Side-chain choices for a nanobody against a DUF6922 protein

The target is a DUF6922 domain-containing protein from Ignavibacteria: MNKLSEKQKKYFWDCNFDELNFEDHKKFILIRLLTFADFEGIKFILKNYSAKEVNDYINSKGAMTLTHNNLCFWQKLTKYDELWEK

The starting nanobody, numbered sequentially along its chain: QVQLQESGGGLVQAGGSLRLSCAASGTLDNVLADGWYRQAPGKEREFVAAITLFGTIRYADSVKGRFTISRDNAKNTVYLQMNSLKPEDTAVYYCAVLTYRSGENSLYDYWGQGTQVTVSS

Predicted structure:
């Protein structure tokens, strides 16, 4: 079963959302959701990704692709180990 | 606006039990976790226990098996049941709620005033 729901559809305007598969597109989905940083996206990331996966992205390309405020937000959130399901 | 109030602290002998409560006044939006922290004199505040937005419960290693965190959503209250208390558990205990502020894209912590727990040997 695809872990994506209608709550995330608005972030994927440029592809067929019904065919988007979490397992096959995991990194693409992460990058899109990190960029938008709303509460539904935050919950999805906390449930389905590890802090390490997010840190790996933000330490490699995040400074070039995220706004300063958004980058600071994710850097802080990854330090709350208790929040991450993975 | 939103205030957190702890209660249930006090003096207890080693091996005893206490139950702390944390009641929230007002409405909390976008809650990421409810938790308990403690601070002994001259030491840094340390994590004790939390319930995440997914209902997952976390404990510090020093309290596992002795402390139990729970939440009563109808009463908007979080509890910490502390059993088998030791002198090293002596501290001011704080409840805290971590929230997401969507308009500012930021995290915000609400903190209670603290309640003293003293465990005598």
């Amino acid at each position: 079963m695809n872990k994506l729901s209608e709550k995330q559809k608005k972030y994927f305007w440029d592809c067929n959302f019904d065919e988007l598969n979490f397992e096959d597109h995991k990194k693409f989905i992460l990058i899109r959701l990190l960029t938008f940083a709303d509460f539904e996206g935050i919950k999805f990331i906390l449930k389905n990704y590890s802090a390490k996966e997010v840190n790996d992205y933000i330490n490699s390309k995040g400074a070039m692709t995220l706004t300063h405020n958004n980058l600071c937000f994710w850097q802080k959130l990854t330090k709350y180990d208790e929040l991450w399901e993975k | 606006q939103v205030q957190l109030q702890e209660s249930g602290g006090g003096l207890v002998q080693a091996g005893g039990s206490l139950r702390l409560s944390c009641a929230a006044s007002g409405t909390l939006d976008n809650v990421l976790a409810d938790g308990w922290y403690r601070q002994a004199p001259g030491k840094e505040r340390e994590f004790v226990a939390a319930i995440t937005l997914f209902g997952t419960i976390r404990y510090a290693d020093s309290v596992k098996g002795r402390f139990t965190i729970s939440r009563d959503n109808a009463k908007n209250t979080v509890y910490l049941q502390m059993n088998s208390l030791k002198p090293e558990d002596t501290a001011v205990y704080y409840c805290a709620v971590l929230t997401y502020r969507s308009g500012e894209n930021s995290l915000y912590d609400y903190w209670g005033q603290g309640t003293q727990v003293t465990v005598s040997s």

Every structure and binding outcome here comes from computation, not from experiment.

The first trial changes the binder by F to K at position 54, T to G at 56 and Y to F at 100. In CDR2, F54 rests on target K43, L46, K47 and E85, and T56 hydrogen bonds to E85. In CDR3, Y100 lies against target F39, I42 and F73. The combination appears highly detrimental to predicted binding, so the starting design remains the parent, the best design so far. No reliable pose emerges. A lysine beside two target lysines is a plausible problem, though it is not tested alone.

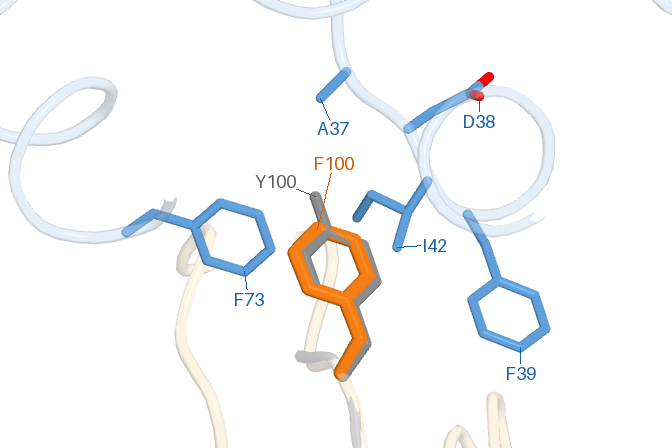
Y to F at position 100 near target F39, I42 and F73, with the old side chain gray, the new one orange and target residues blue. Each close-up shows one of several predicted models, with close polar atoms joined by dashes; some don't hold up in repeat predictions, and the text doesn't count them.

Trial 2 is N to L at position 105, where the CDR3 asparagine only grazes target N69, N70 and F73. For predicted binding, the substitution is inconsequential, and the parent stays. Leucine settles against N69 and N70, polar partners that probably offer little reward for a greasy side chain.

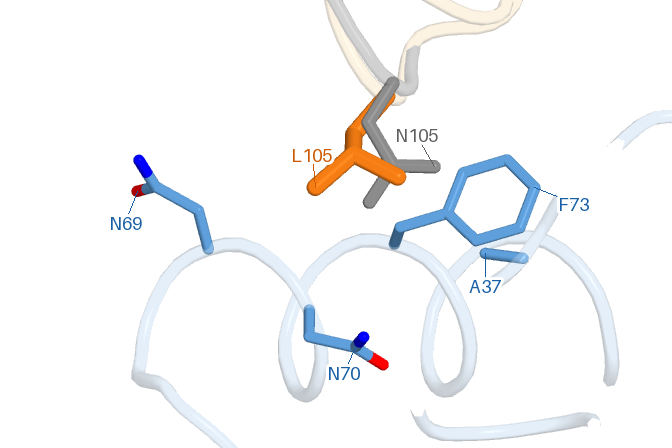
N to L at position 105, with target N69, N70 and F73.

Trial 3 works on CDR2, with T to N at position 52, I to T at 57 and R to K at 58. T52 brushes target E82, L83 and E85, I57 has no lasting contact, and R58 leans on E82 while hydrogen bonding to the backbone of E82 and W84. Edited this way, the nanobody is expected to bind more strongly, and it becomes the parent. N52 hydrogen bonds to E85 and the E82 backbone, K58 forms a salt bridge with D81, and T57 stays off the target. An amide and a positive charge both suit this acidic stretch, but the credit cannot be divided.

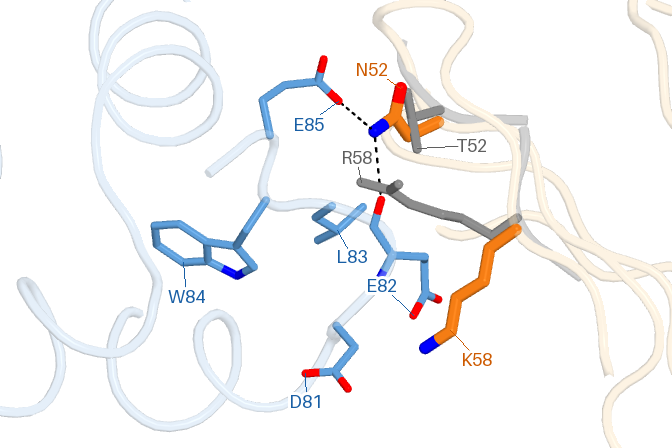
R to K at position 58 and T to N at 52, with target D81 through E85.

Trial 4 is A to S at position 33, a CDR1 residue in faint contact with target E82 and L83. Under this substitution, modelled binding is better, and S33 joins the parent. The new hydroxyl hydrogen bonds to E82, likely giving the carboxylate a partner for very little added bulk.

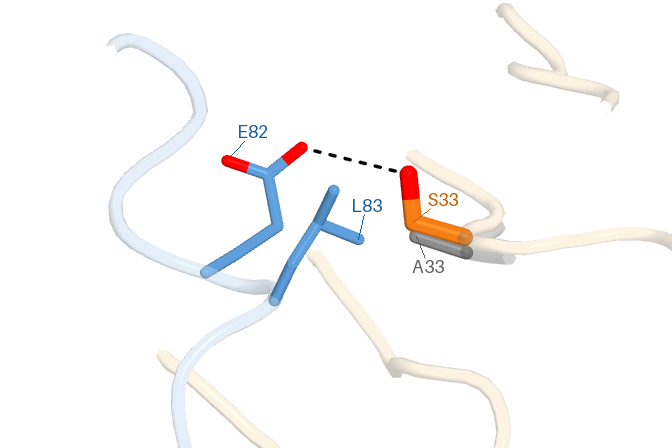
A to S at position 33, with target E82 and L83.

Trial 5 combines T to R at position 56, L to W at 98 and Y to I at 100. T56 sits against target E85, L98 of CDR3 against Y80 and L83, and Y100 against F39, I42 and F73. Once these are in the sequence, predicted affinity is much lower, and the parent stays. W98 and I100 keep the old partners, and R56 adds hydrogen bonds to the W84 and E85 backbone. Binder S33 and N52 lose their bonds to E82, though others form nearby. The contacts alone do not explain so large a drop.

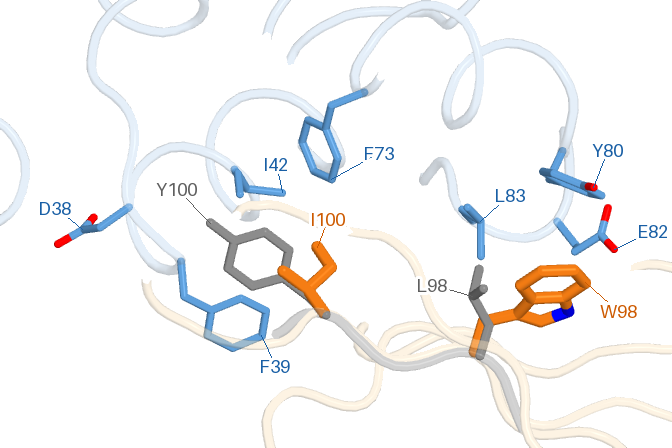
Y to I at position 100 and L to W at 98, with target F39, I42, F73, Y80 and L83.

Trial 6 tests Y to F at position 100 alone, removing the hydroxyl from the ring that meets target F39, I42 and F73. This appears inconsequential for computed binding and is not kept. Phenylalanine holds all three partners and adds D38. The hydroxyl seems dispensable on this hydrophobic patch, which points to position 54 or 56 as the trouble in trial 1.

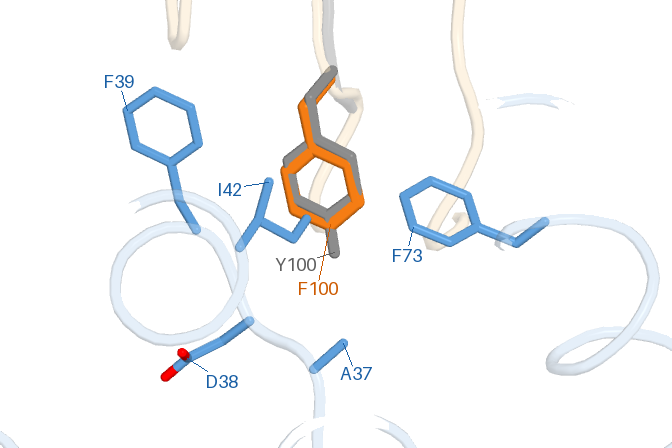
Y to F at position 100, with target D38, F39, I42 and F73.

Trial 7 is L to P at position 32, where the CDR1 leucine touches both F39 and L83 of the target. For predicted binding, the substitution is harmful, so leucine stays. Proline retains only L83, while binder S33 loses its bond to E82 and N52 its contact with L83. Proline's shorter reach and constrained backbone may disturb the neighbors as well as giving up F39.

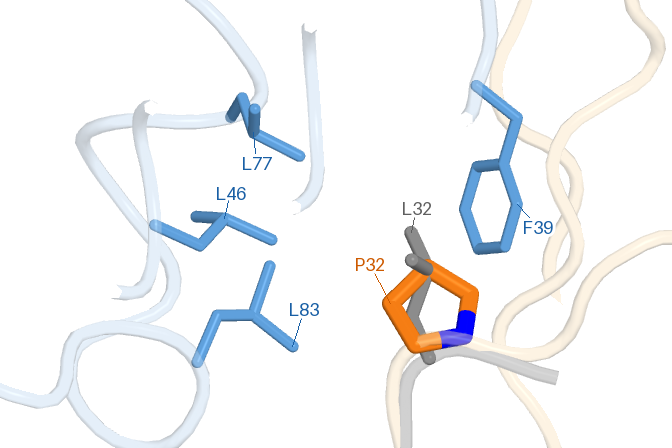
L to P at position 32, with target F39 and L83.

Trial 8 enlarges CDR3 residues: L to F at position 98, Y to W at 100 and N to W at 105. In the parent, L98 meets target Y80 and L83, Y100 covers the F39 patch, and N105 touches F73. With these substitutions, the nanobody is predicted to bind about as strongly, and none is kept. F98 holds the same partners, W100 adds D38, and W105 spreads across A37, I42, N70 and F73. There seems to be room for big rings, but lost hydrogen bonds to target E82 and Y80 may offset the extra packing.

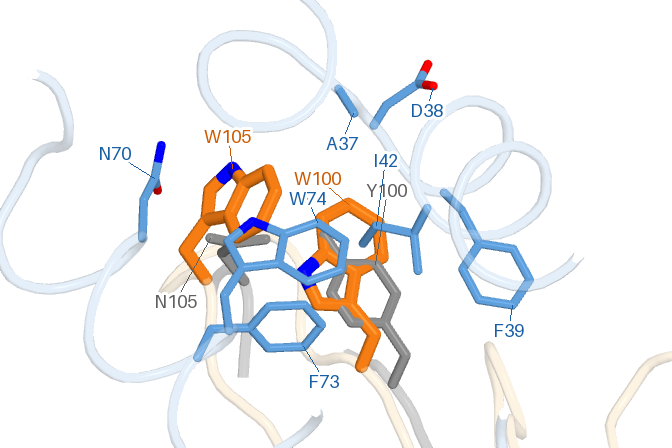
Y to W at position 100 and N to W at 105, with target A37, F39, I42, N70 and F73.

Trial 9 brings A to K at position 50, L to H at 98 and S to L at 106. A50 of CDR2 lies against target E82, L98 against Y80 and L83, and S106 just reaches F73. Under this set, predicted binding is far worse, and the parent stands. With no dependable pose, explanations are tentative: lysine may be too long for an alanine's space despite the favorable charge, or histidine too polar for position 98.

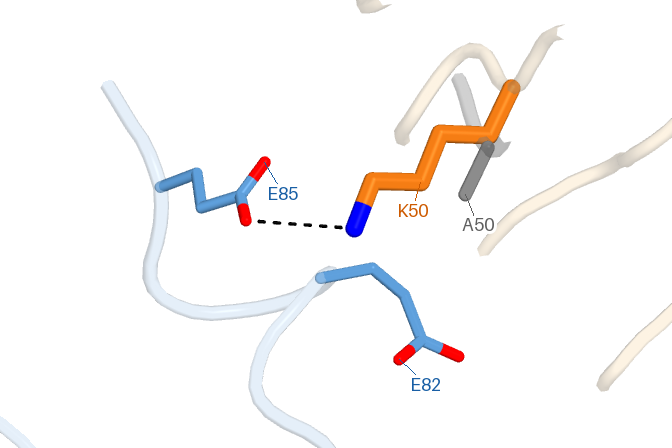
A to K at position 50, with target E82 and E85.

Trial 10 is L to Y at position 98, the leucine resting on target Y80 and L83. Once tyrosine is in place, computed affinity is essentially unchanged, and the parent keeps leucine. The ring meets the same two residues. Nearby, binder S33 and N52 give up their hydrogen bonds to E82 while framework Y37 gains one, so this polar network appears able to rearrange at little cost.

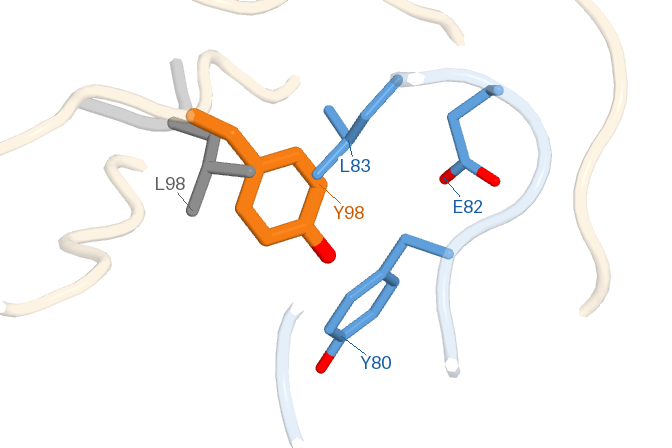
L to Y at position 98, with target Y80, E82 and L83.

Trial 11 makes S to V at position 33, F to K at 54 and N to T at 105. S33 hydrogen bonds to target E82, F54 lies along K43, L46 and K47, and N105 touches F73. The set appears strongly detrimental to modelled binding and is dropped. The complex cannot be placed with confidence. K54 is shared with trial 1, which deepens the suspicion of charge repulsion and lost packing, although valine also removes the hydroxyl at 33.

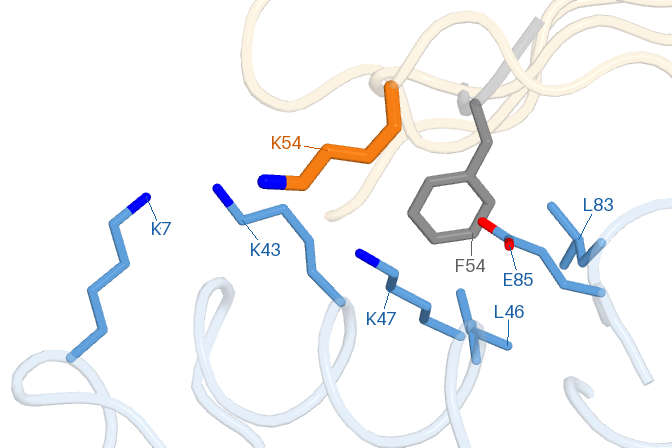
F to K at position 54, with target K43, L46 and K47.

Trial 12 has S to M at position 33, N to L at 52 and N to Q at 105. S33 and N52 both hydrogen bond to target E82, N52 also touches L83, and N105 meets F73. For predicted binding, the combination is very harmful, and the parent is retained. M33 and L52 both rest on L83, and Q105 bonds to the target's F36 backbone. Binder Y37 picks up E82, but swapping two polar groups for hydrophobic ones beside an acidic surface probably costs more than that recovers.

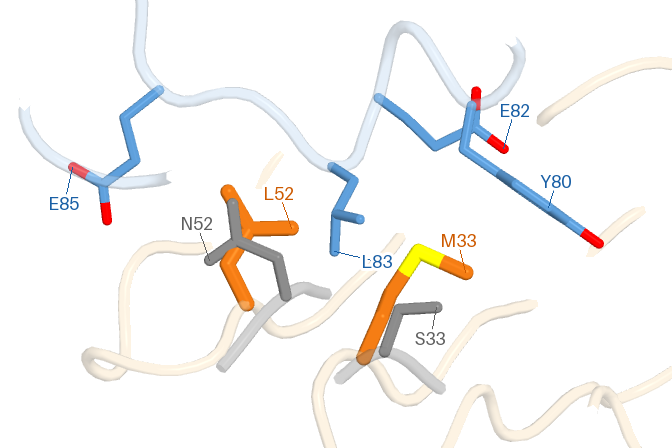
N to L at position 52 and S to M at 33, with target E82, L83 and E85.

Trial 13 is S to L at position 33, A to H at 50 and S to M at 106. S33 bonds to target E82, A50 sits against it, and S106 skims F73. So edited, the nanobody is expected to bind less strongly, and the parent stays. L33 and H50 both press on E82, H50 bonds to E85, and M106 finds no steady partner. Binder N52, F54 and K58 each lose a contact, which suggests crowding around E82.

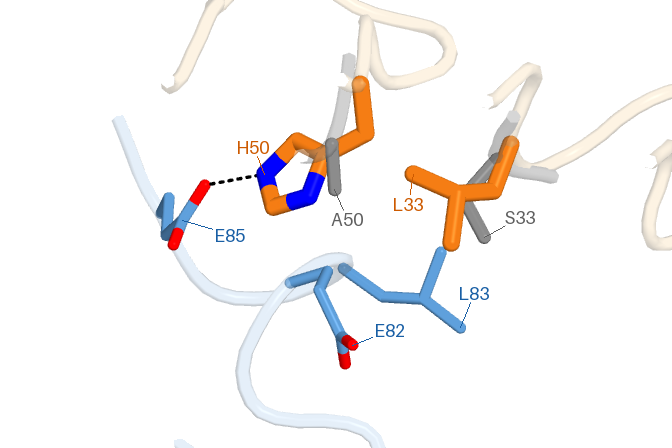
S to L at position 33 and A to H at 50, with target E82, L83 and E85.

Trial 14 combines L to G at position 32, N to V at 52 and F to M at 54. L32 spans target F39 and L83, N52 bonds to the E82 backbone, and F54 covers K43, L46 and K47. Under these substitutions, computed binding is much worse, leaving the parent in place. No convincing pose is found. A hydrophobic side chain, a hydrogen-bonding amide and an aromatic ring go at once, and any of them could matter.

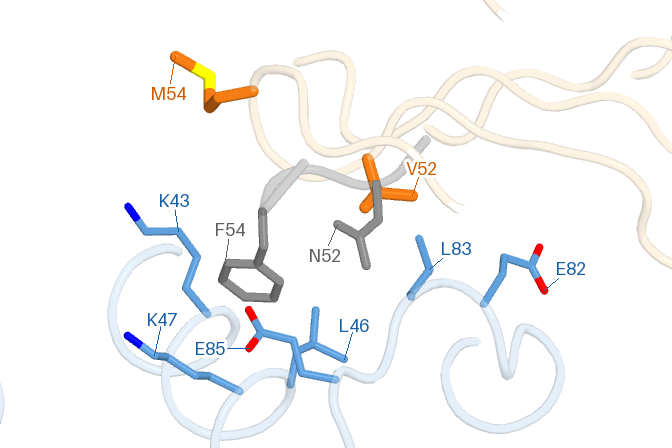
N to V at position 52 and F to M at 54, with target K43, L46, K47, E82 and L83.

Trial 15 is N to H at position 52 alone, replacing the amide that bonds to the target's E82 backbone and touches L83. Once histidine is there, predicted affinity is far lower, so asparagine stays. H52 merely leans on E82, while binder S33 and A50 lose their contacts with E82 and D109 its bond to Y80. Polarity is apparently not enough: the site seems to need asparagine's particular size and geometry.

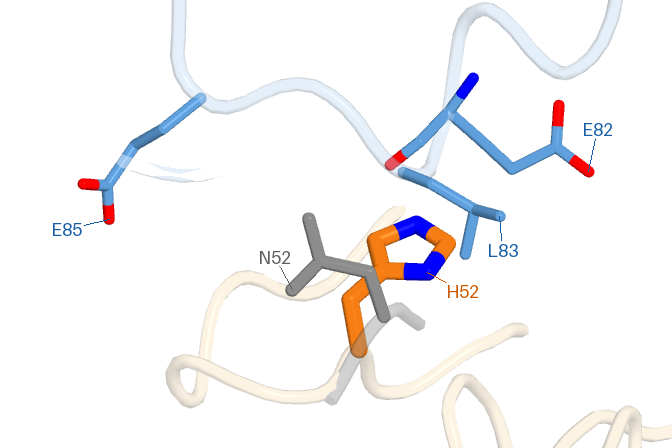
N to H at position 52, with target E82, L83 and E85.

Trial 16 alters CDR3 with Y to F at position 100, N to V at 105 and D to Q at 109. Y100 covers target F39, I42 and F73, N105 touches F73, and D109 hydrogen bonds to Y80. The set appears beneficial to predicted binding and becomes the parent. F100 adds D38, V105 rests on F73, and the backbones of binder E104 and V105 both hydrogen bond to N69. Q109 hardly reaches Y80, and S33 loses its bond to E82. Since F100 was neutral alone, the gain may come from a better-seated loop or from shedding a negative charge near an acidic surface.

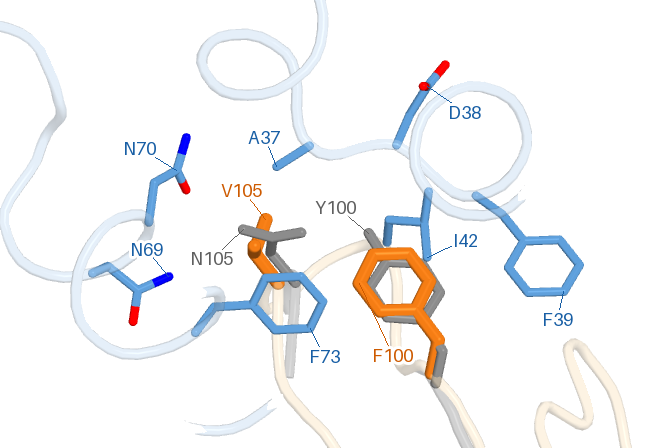
Y to F at position 100 and N to V at 105, with target D38, F39, I42, N69 and F73.

Trial 17 is L to V at position 32, N to S at 52 and F to E at 100. L32 touches target F39 and L83, N52 bonds to the backbone of E82 and E85, and F100 lies on D38, F39, I42 and F73. For modelled binding, the set is severely harmful, and the parent stays. V32 keeps its partners, but S52 touches E82 and L83 without the backbone bonds. E100 puts a negative charge on a hydrophobic patch beside D38. Either of those two changes could plausibly explain the drop.

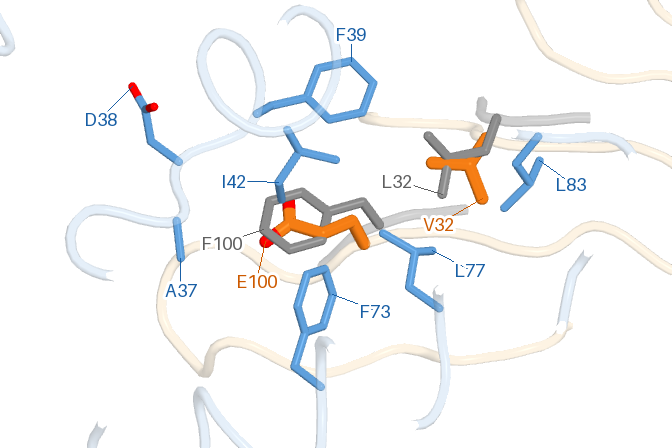
F to E at position 100 and L to V at 32, with target D38, F39, I42, F73 and L83.

The best design comes from trial 16 and carries S33, N52, T57, K58, F100, V105 and Q109. It has a confidently modelled interface and is predicted to bind far better than the start: QVQLQESGGGLVQAGGSLRLSCAASGTLDNVLSDGWYRQAPGKEREFVAAINLFGTTKYADSVKGRFTISRDNAKNTVYLQMNSLKPEDTAVYYCAVLTFRSGEVSLYQYWGQGTQVTVSS

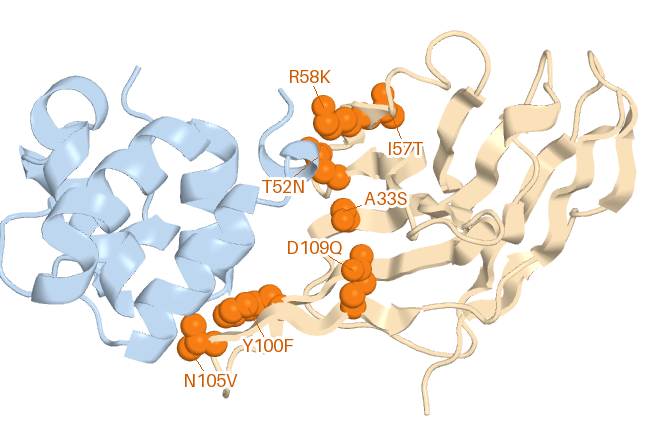
The final complex, with the target pale blue, the binder pale orange and side chains that differ from the start as orange spheres.

The predictions favor hydrophobic cover on the target's helices. Position 100 suits an aromatic ring over F39, I42 and F73, and position 98 a leucine or a ring like phenylalanine or tyrosine against Y80 and L83. Leucine at 32 spans F39 and L83, phenylalanine at 54 rests on L46 and K47, and the untested L107 meets F73, K76, L77 and Y80. Position 105 is permissive, with valine and backbone bonds to N69 in the best design.

Along the target's acidic stretch from D81 to E85, the predictions favor well-fitted polar partners: asparagine at 52 above all, lysine at 58, and small residues at 33 and 50, with serine helpful at 33 even though its hydrogen bond comes and goes. They argue most directly against proline at 32 and histidine at 52. On the weaker evidence of combined substitutions, they also disfavor bulk around E82, lysine at 54, and isoleucine or glutamate in place of the ring at 100.